The surface covered by the binder was a mostly strand-and-loop face of a DUF1905 domain-containing protein from Rhizobiaceae, with exposed aromatic side chains among polar and charged ones. The binder was a nanobody, numbered here sequentially along its chain. All structures and binding effects below were inferred by computation, not observed.

Target: MSATGQVIRFEAEVIRFDGAGGWHAVFLPDDAASEARFFGRPNALGSIAVIVDVNTSSARTSLFPDKQRQSFLLPLNARLRKDAEITAGDRIAVVLTLID

Starting nanobody: QVQLQESGGGLVQAGGSLRLSCAASGTIRKIMEMGWYRQAPGKERELVASIVIDFSTEYADSVKGRFTISRDNAKNTVYLQMNSLKPEDTAVYYCAVEILLDSLDEKSYAYWGQGTQVTVSS

The predicted pose of the binder on its target:
């Protein structure tokens, strides 16, 4: 497995979803989604493991496919949101590192 | 630990219907993705249908318009309604889920069911 992955940079709006106990996430814009599709190594369920960086905060998570938008959903966990002071409606700068 | 229990498979005549269910139990935080996969003898496992959260669905081209995936988040259960079944739908159907843990050092985990046989006779 590769120890170093492609880095993808983008801005996106933080959205809150009430389903499944509540989620915060961003959708990757088209260019970032295309990079993730091209360079990513999806698992059998189609998700791509990433390290996400916002400001000086970092977390490990996954990109989940969104076929309707031909994009990916990037969840933002509670610790990352607290550390980076993120709330719904914020537009944030995101750095993703694709990992295997 | 997460366990998946599939049910609803069986033998059905072509043109018939079946509804598969898959209930997830155990140590469950948040389920991001749920789906159904199938494997016929001598073939590779393939996606049948998946659903991310409550809104983003994907279907194999061969089942579009005939199969419908849905989920009940209160019961941690995913369903596959299979209508207009054809002999080529014969396979073992596997439920799969991906659970996202809400902590810095924890990753998503994929879990698979043991499979349920669907046999469609002509």

The first mutant combined p.Glu58Gln in CDR2 with p.Ala96Lys in CDR3. Glu58 had formed a salt bridge with target Lys67, and Ala96 had rested on target Leu45. This mutant was predicted to underperform the starting design, which remained the incumbent. The pose shifted, Gln58 moved to target Leu45, Gly46 and Pro65, and Lys96 found no steady partner. A long cation probably suited the greasy leucine poorly, though either change could have been responsible.

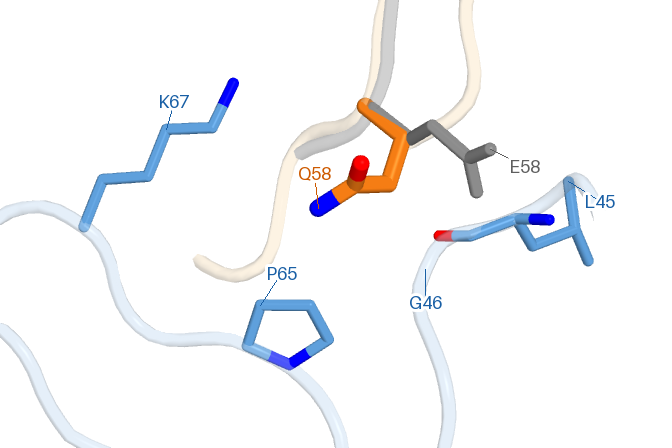
The p.Glu58Gln change near target Leu45, Pro65 and Lys67, with the old side chain gray, the new one orange and the target blue. In every panel, a dashed line is a polar contact in that particular model; some don't hold up in repeat predictions, and the text doesn't count them.

Next came p.Lys30Tyr, p.Ser56Arg and p.Glu98Thr. In CDR1, Lys30 had lain against target Trp23 and hydrogen-bonded to the Gly22 backbone. Ser56 had bonded to target Asp66, and Glu98 to target Asn43 and Ser47 while touching Phe64. The set was a large predicted loss for binding. No reliable pose emerged, perhaps because polar anchors in every CDR were disturbed at once.

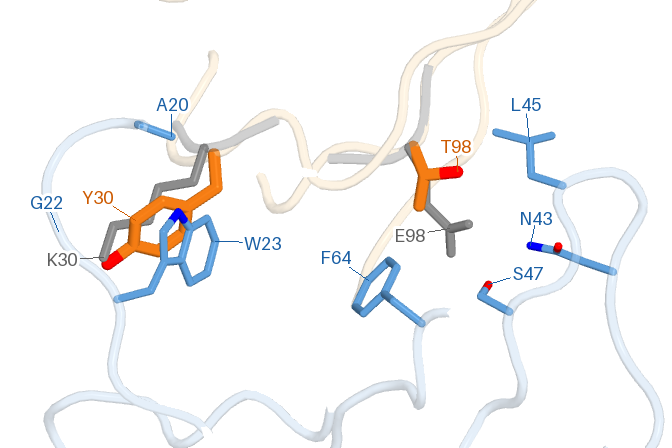
The p.Lys30Tyr and p.Glu98Thr changes with target Trp23, Asn43 and Ser47.

Another mutant changed Lys30 and Glu98 differently, combining p.Lys30Val and p.Glu98Lys with p.Met32Asp. Met32 had nestled against target Trp23 and Phe64. The complex was expected to form far less readily, and the binder could not be placed with confidence. Putting a carboxylate against aromatic rings and reversing the charge at position 98 were both plausible causes.

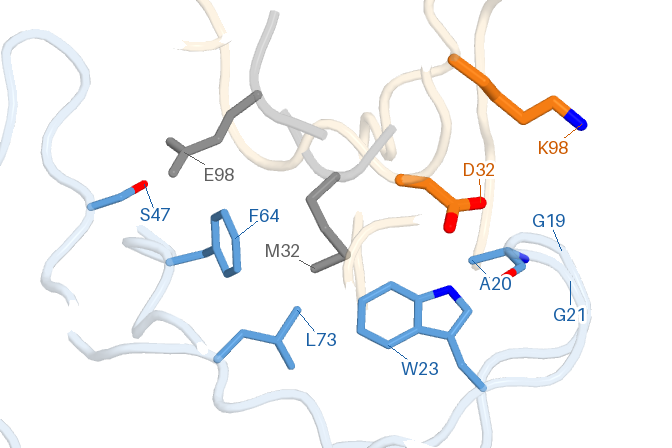
The p.Met32Asp and p.Glu98Lys changes with target Trp23, Ser47 and Phe64.

The single change p.Glu33Ile replaced a CDR1 glutamate that had leaned on target Leu45. In the model, it left the binder better at binding, and this mutant became the incumbent. Ile33 reached target Phe64 as well as Leu45. A branched hydrocarbon likely matched this patch better than a charge that had to shed water to sit there.

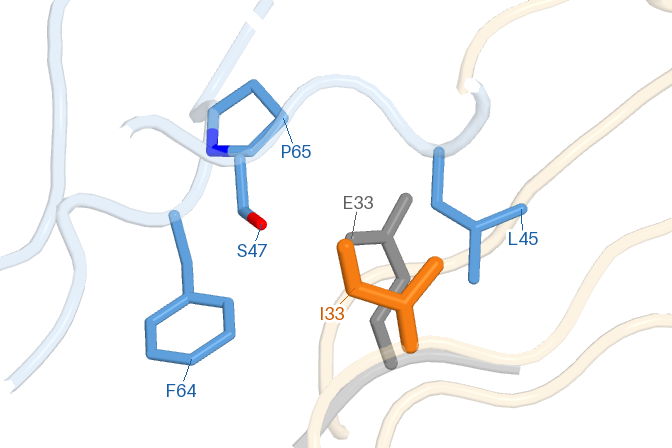
The p.Glu33Ile change beside target Leu45 and Phe64.

On that background came p.Ile53Leu, p.Glu58Asp and p.Val97Pro. Ile53 had touched target Trp23 and Leu73, Glu58 had paired with target Lys67, and Val97 had only grazed target Leu45. Predicted binding fell short of the incumbent's. Leu53 added target Phe17 and Asp58 kept the salt bridge, but binder Ala96 and Trp112 lost target Leu45 and Ala44, respectively. Proline may have distorted the base of CDR3.

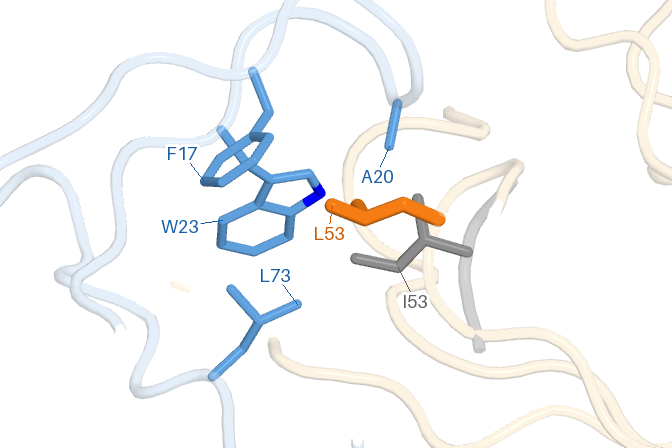
The p.Ile53Leu change among target Phe17, Trp23 and Leu73.

The next mutant carried p.Ile33Phe, p.Glu98Ile and p.Ala110Trp. Ile33 had covered target Leu45 and Phe64, Glu98 had bonded to target Asn43 and Ser47, and Ala110 had brushed target Leu45. Together they were a heavy loss for computed binding. All the new side chains touched Leu45, but the hydrogen bonds from position 98 were gone. Extra hydrophobic bulk apparently could not replace them, and may have crowded the site.

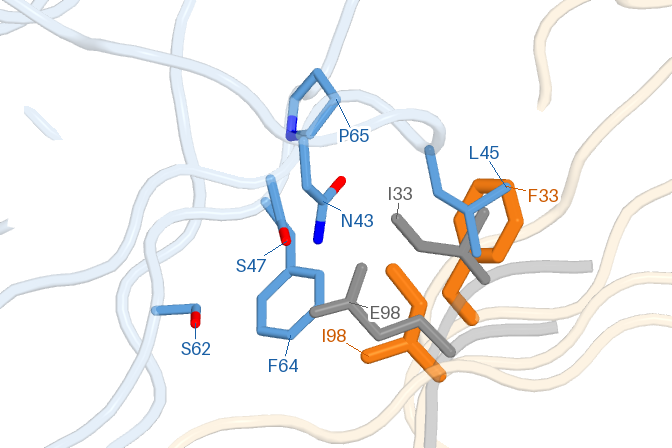
The p.Glu98Ile and p.Ile33Phe changes with target Asn43, Leu45, Ser47 and Phe64.

Then p.Lys30Phe, p.Val52Phe and p.Asp105Gln were tried together. Lys30 had rested on target Trp23, while Val52 had skimmed target Phe64 and Pro65, and Asp105 target Arg60 and Thr61. The complex was predicted to form much less readily. The binder docked differently, with Phe30 on target Phe64, Pro65, Asp66 and Leu73, Phe52 on target Trp23, Pro75 and Asn77, and Gln105 unengaged. The added rings may not have fitted the original arrangement.

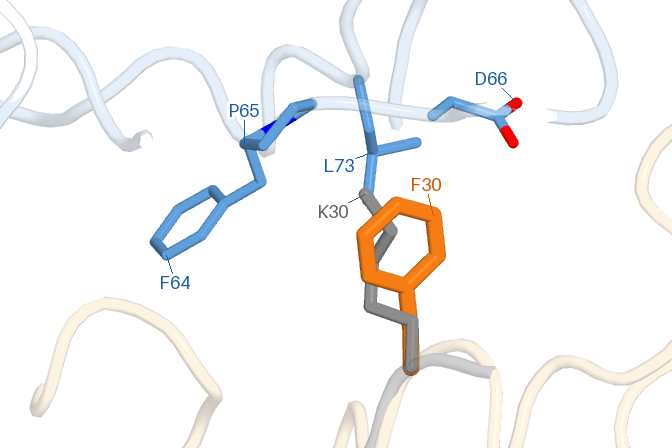
The p.Lys30Phe change with target Phe64, Pro65, Asp66 and Leu73.

The pair p.Phe55Ala and p.Leu100Met altered a CDR2 ring that had sat on target Phe27 and Leu73, and a CDR3 leucine at the edge of target Phe64. The modelled binder appeared better at binding, and both changes were kept. Ala55 touched target Phe17 and Trp23, Met100 reached target Pro75, and binder Asp54 gained Phe17 contact and a hydrogen bond to Trp23. Removing the ring may have let CDR2 settle closer, although methionine could also have contributed.

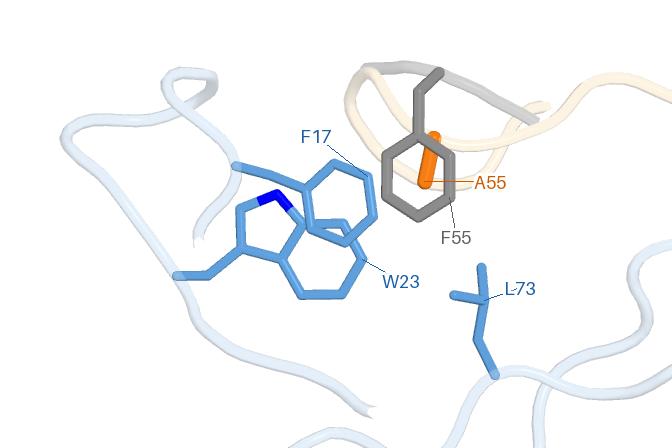
The p.Phe55Ala change near target Phe17, Trp23 and Leu73.

After that came p.Asp54Leu, p.Leu104Val and p.Asp105Ile. Asp54 had bonded to target Trp23 and the backbone of Asp18 and Gly19. Leu104 had lain along target Ser58, Ala59 and Arg60, with Asp105 just reaching that arginine. The mutant was computed to underperform the incumbent. Leu54 touched target Phe17 and Trp23 without the hydrogen bonds, and Val104 and Ile105 made only glancing contact, so both loops probably lost some grip.

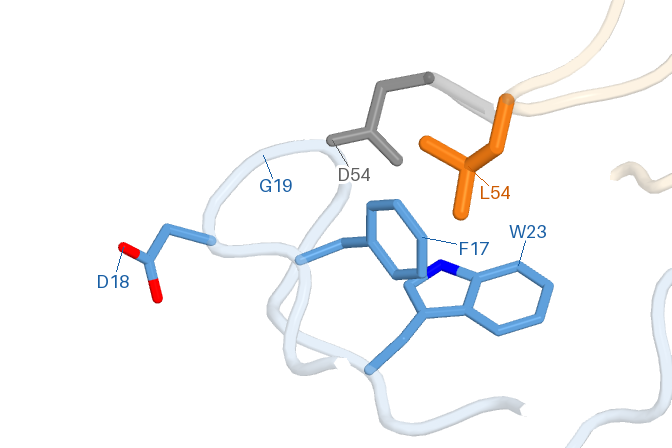
The p.Asp54Leu change with target Phe17, Asp18, Gly19 and Trp23.

In the mutant with p.Val52Tyr and p.Ala110Gly, the old residues had contacted target Phe64 and Leu45, respectively. The pair was a large loss for predicted binding. Tyr52 met target Pro65 instead, Gly110 hardly reached Leu45, and binder Asp54 let go of target Phe17 and Trp23. As with phenylalanine earlier, a ring at position 52 may have been too large.

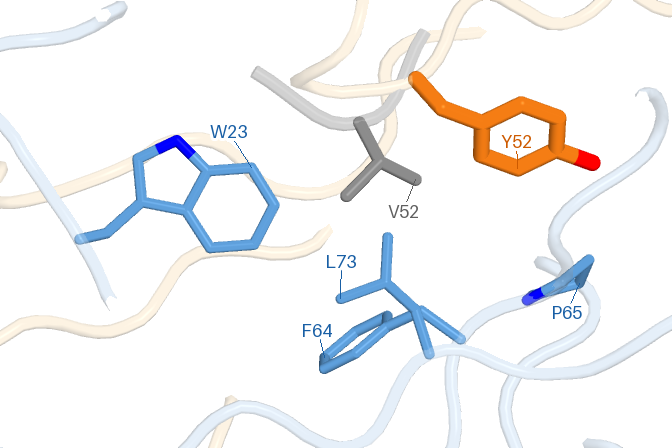
The p.Val52Tyr change beside target Phe64 and Pro65.

The following set was p.Glu58Gln, p.Asp105Pro and p.Glu106Asp. Glu58 had held its salt bridge to target Lys67, Asp105 had grazed target Arg60, and the Glu106 backbone had bonded to that arginine. The complex was expected to form far less readily. Gln58 still touched Lys67, Pro105 had no stable contact, and Asp106 bonded to target Asn77 instead. Proline may have bent CDR3 away from Arg60, but its effect was not isolated.

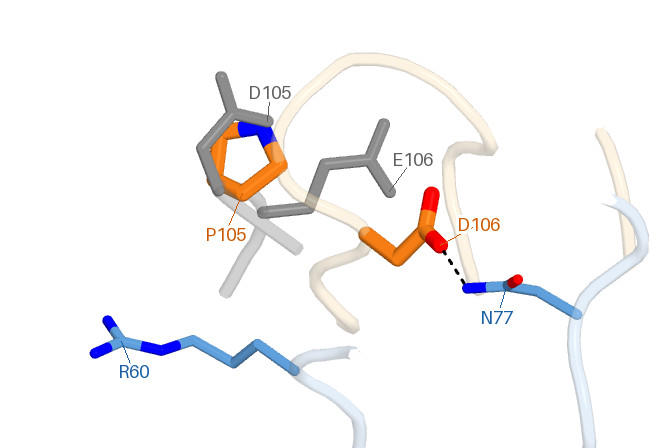
The p.Glu106Asp and p.Asp105Pro changes near target Arg60 and Asn77.

Tried alone, p.Asp54Ile replaced the aspartate bonded to target Asp18, Gly19 and Trp23. In the model, this left the binder worse at binding. Ile54 lay against target Phe17, Trp23 and Leu73, which apparently did not repay the hydrogen bonds lost on this background.

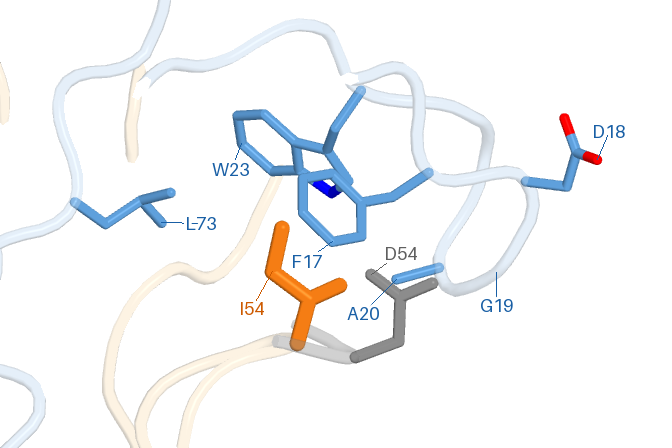
The p.Asp54Ile change with target Phe17, Asp18, Gly19, Trp23 and Leu73.

Next, p.Glu98Gly was paired with p.Ser108Ala. Glu98 had hydrogen-bonded to target Asn43, Ser47 and Ser62, and Ser108 also to Ser62. Predicted binding dropped far below the incumbent's, and no dependable pose was found. Neither new residue had a polar side chain, suggesting that this network helped to position CDR3, though glycine could also have loosened the loop.

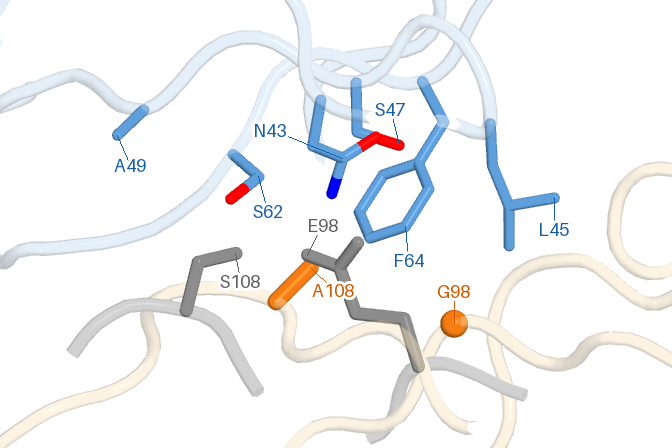
The p.Glu98Gly and p.Ser108Ala changes with target Asn43, Ser47 and Ser62.

Another mutant brought together p.Glu58Asn, p.Tyr109Glu and p.Ala110Pro. Glu58 had paired with target Lys67, Tyr109 had lacked a steady partner, and Ala110 had rested on target Leu45. The combination was a predicted gain for binding and became the incumbent. Asn58 stayed on Lys67 without a salt bridge, Glu109 remained unengaged, and Pro110 kept Leu45. These contacts did not explain the gain, though proline may have stiffened CDR3. Meanwhile, binder Asp54 lost its bond to target Trp23 and moved near the like-charged target Asp66.

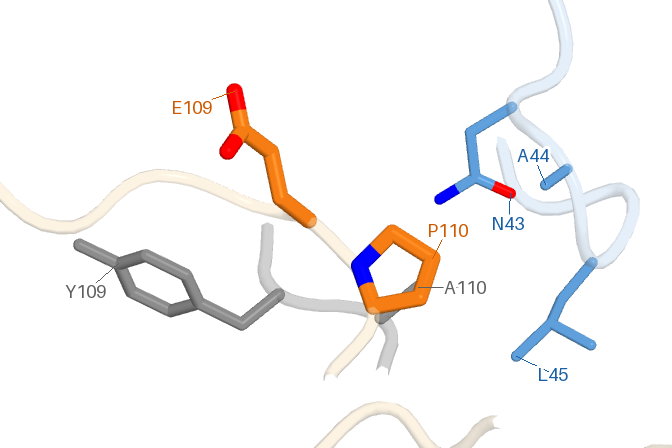
The p.Ala110Pro and p.Tyr109Glu changes near target Asn43, Ala44 and Leu45.

Then p.Asp54Ile returned, with p.Ala55Gly and p.Ser108Asn. Asp54 had been lying on target Trp23 and Leu73 near Asp66, Ala55 had no lasting contact, and Ser108 had bonded to target Ser62. The complex was predicted to form more readily, and all these changes were carried forward. Ile54 contacted target Phe17, Trp23, Phe27 and Leu73, while Gly55 stayed free. Asn108 bonded to target Ser47 and Ser62, and through its backbone to Asn43. Unlike before, isoleucine replaced an aspartate that had already lost its hydrogen bonds and faced repulsion. That may explain the different result, but so may the accompanying changes.

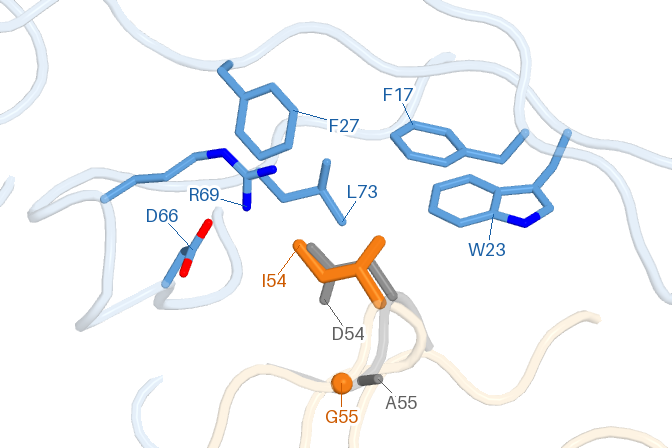
The p.Asp54Ile and p.Ala55Gly changes with target Phe17, Trp23, Phe27, Asp66 and Leu73.

The lone change p.Leu101Pro altered a CDR3 residue lying on target Arg60 and Thr61. The modelled binder appeared no better or worse at binding, so the incumbent stayed. Pro101 kept the same partners, suggesting that either nonpolar shape served there.

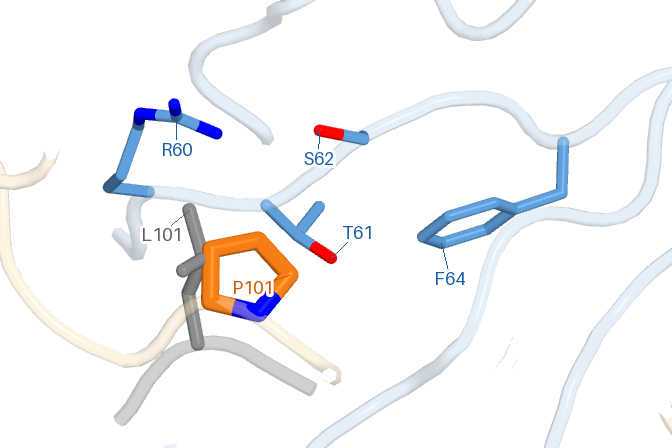
The p.Leu101Pro change beside target Arg60 and Thr61.

That change was then combined with p.Ile99Leu and p.Glu106Asp. Ile99 had made no steady contact, Leu101 had touched target Arg60 and Thr61, and the Glu106 backbone had bonded to Arg60. Predicted binding paralleled the incumbent's, and the set was not kept. Leu99 grazed target Phe64, Pro101 shifted to target Thr61, Ser62 and Phe64, and Asp106 only brushed Arg60. New CDR2 hydrogen bonds to target Lys67 and Gln68 may have offset the looser hold on the arginine.

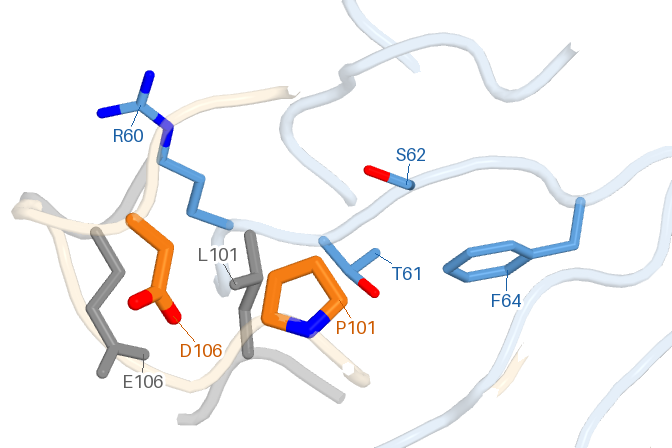
The p.Leu101Pro and p.Glu106Asp changes with target Arg60, Thr61, Ser62 and Phe64.

A further mutant held p.Ser56Asn, p.Thr57Arg and p.Leu104Tyr. Ser56 had bonded to and nestled against target Asp66, Thr57 had skimmed target Lys67, and Leu104 had covered target Ala59 and Arg60. The set was a computed loss for binding. Asn56 kept the bond but not the close packing, Arg57 found no partner, and Tyr104 added bonds to the backbone of target Ser58 and Ala59. Arginine near Lys67 may have been unfavorable, but the contacts gave no clear cause.

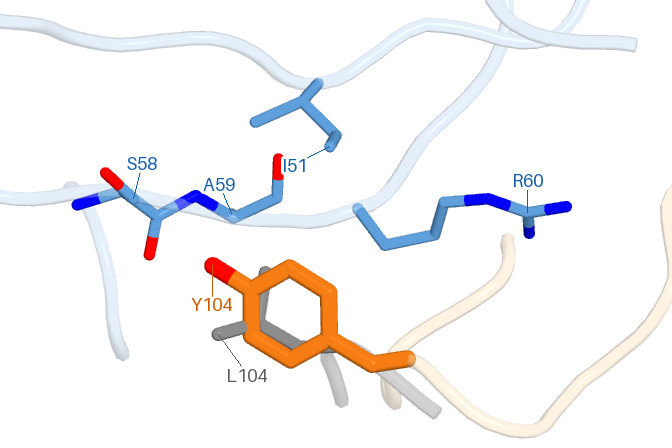
The p.Leu104Tyr change along target Ser58, Ala59 and Arg60.

The best design overall was therefore the mutant that introduced Ile54, Gly55 and Asn108 while retaining Ile33, Asn58, Met100, Glu109 and Pro110. It was predicted to bind far better than the start, with a confidently modelled interface.

Final nanobody: QVQLQESGGGLVQAGGSLRLSCAASGTIRKIMIMGWYRQAPGKERELVASIVIIGSTNYADSVKGRFTISRDNAKNTVYLQMNSLKPEDTAVYYCAVEIMLDSLDEKNEPYWGQGTQVTVSS

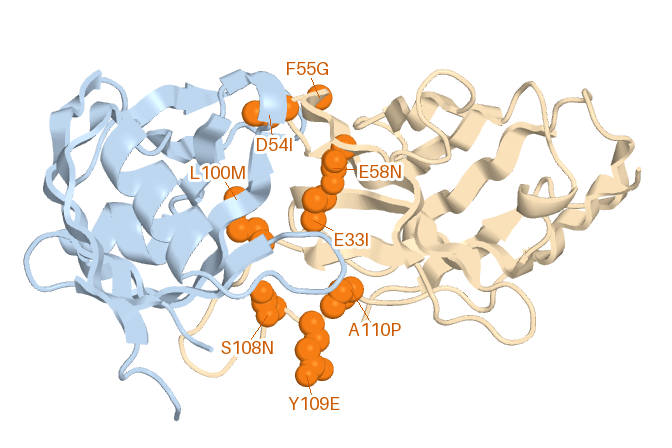
The final complex, with the target pale blue, the binder pale orange and side chains differing from the start shown as orange spheres.

The predictions favored nonpolar side chains of moderate size over the target's hydrophobic patches. Binder Met32, Ile33 and Val52 covered target Phe64, Ile33, Ala96 and Pro110 covered target Leu45, and Met32, Ile53 and Met100 joined the Lys30 side chain on target Trp23. Only Ile33 was shown to help on its own. Isoleucine at binder position 54 suited the target's Phe17, Trp23, Phe27 and Leu73 cluster, but only on the later background, with glycine beside it.

They also favored hydrogen-bonding side chains at binder positions 98 and 108, ideally glutamate and asparagine, facing target Asn43, Ser47 and Ser62. Small polar residues at binder positions 56 and 58 served target Asp66 and Lys67 with no need for a salt bridge, and leucines at 101 and 104 lay along target Arg60. Although tested only in combinations, the changes to avoid were replacing Glu98 or Lys30, putting rings at position 52, and placing charges against the hydrophobic patches at positions 32 or 96.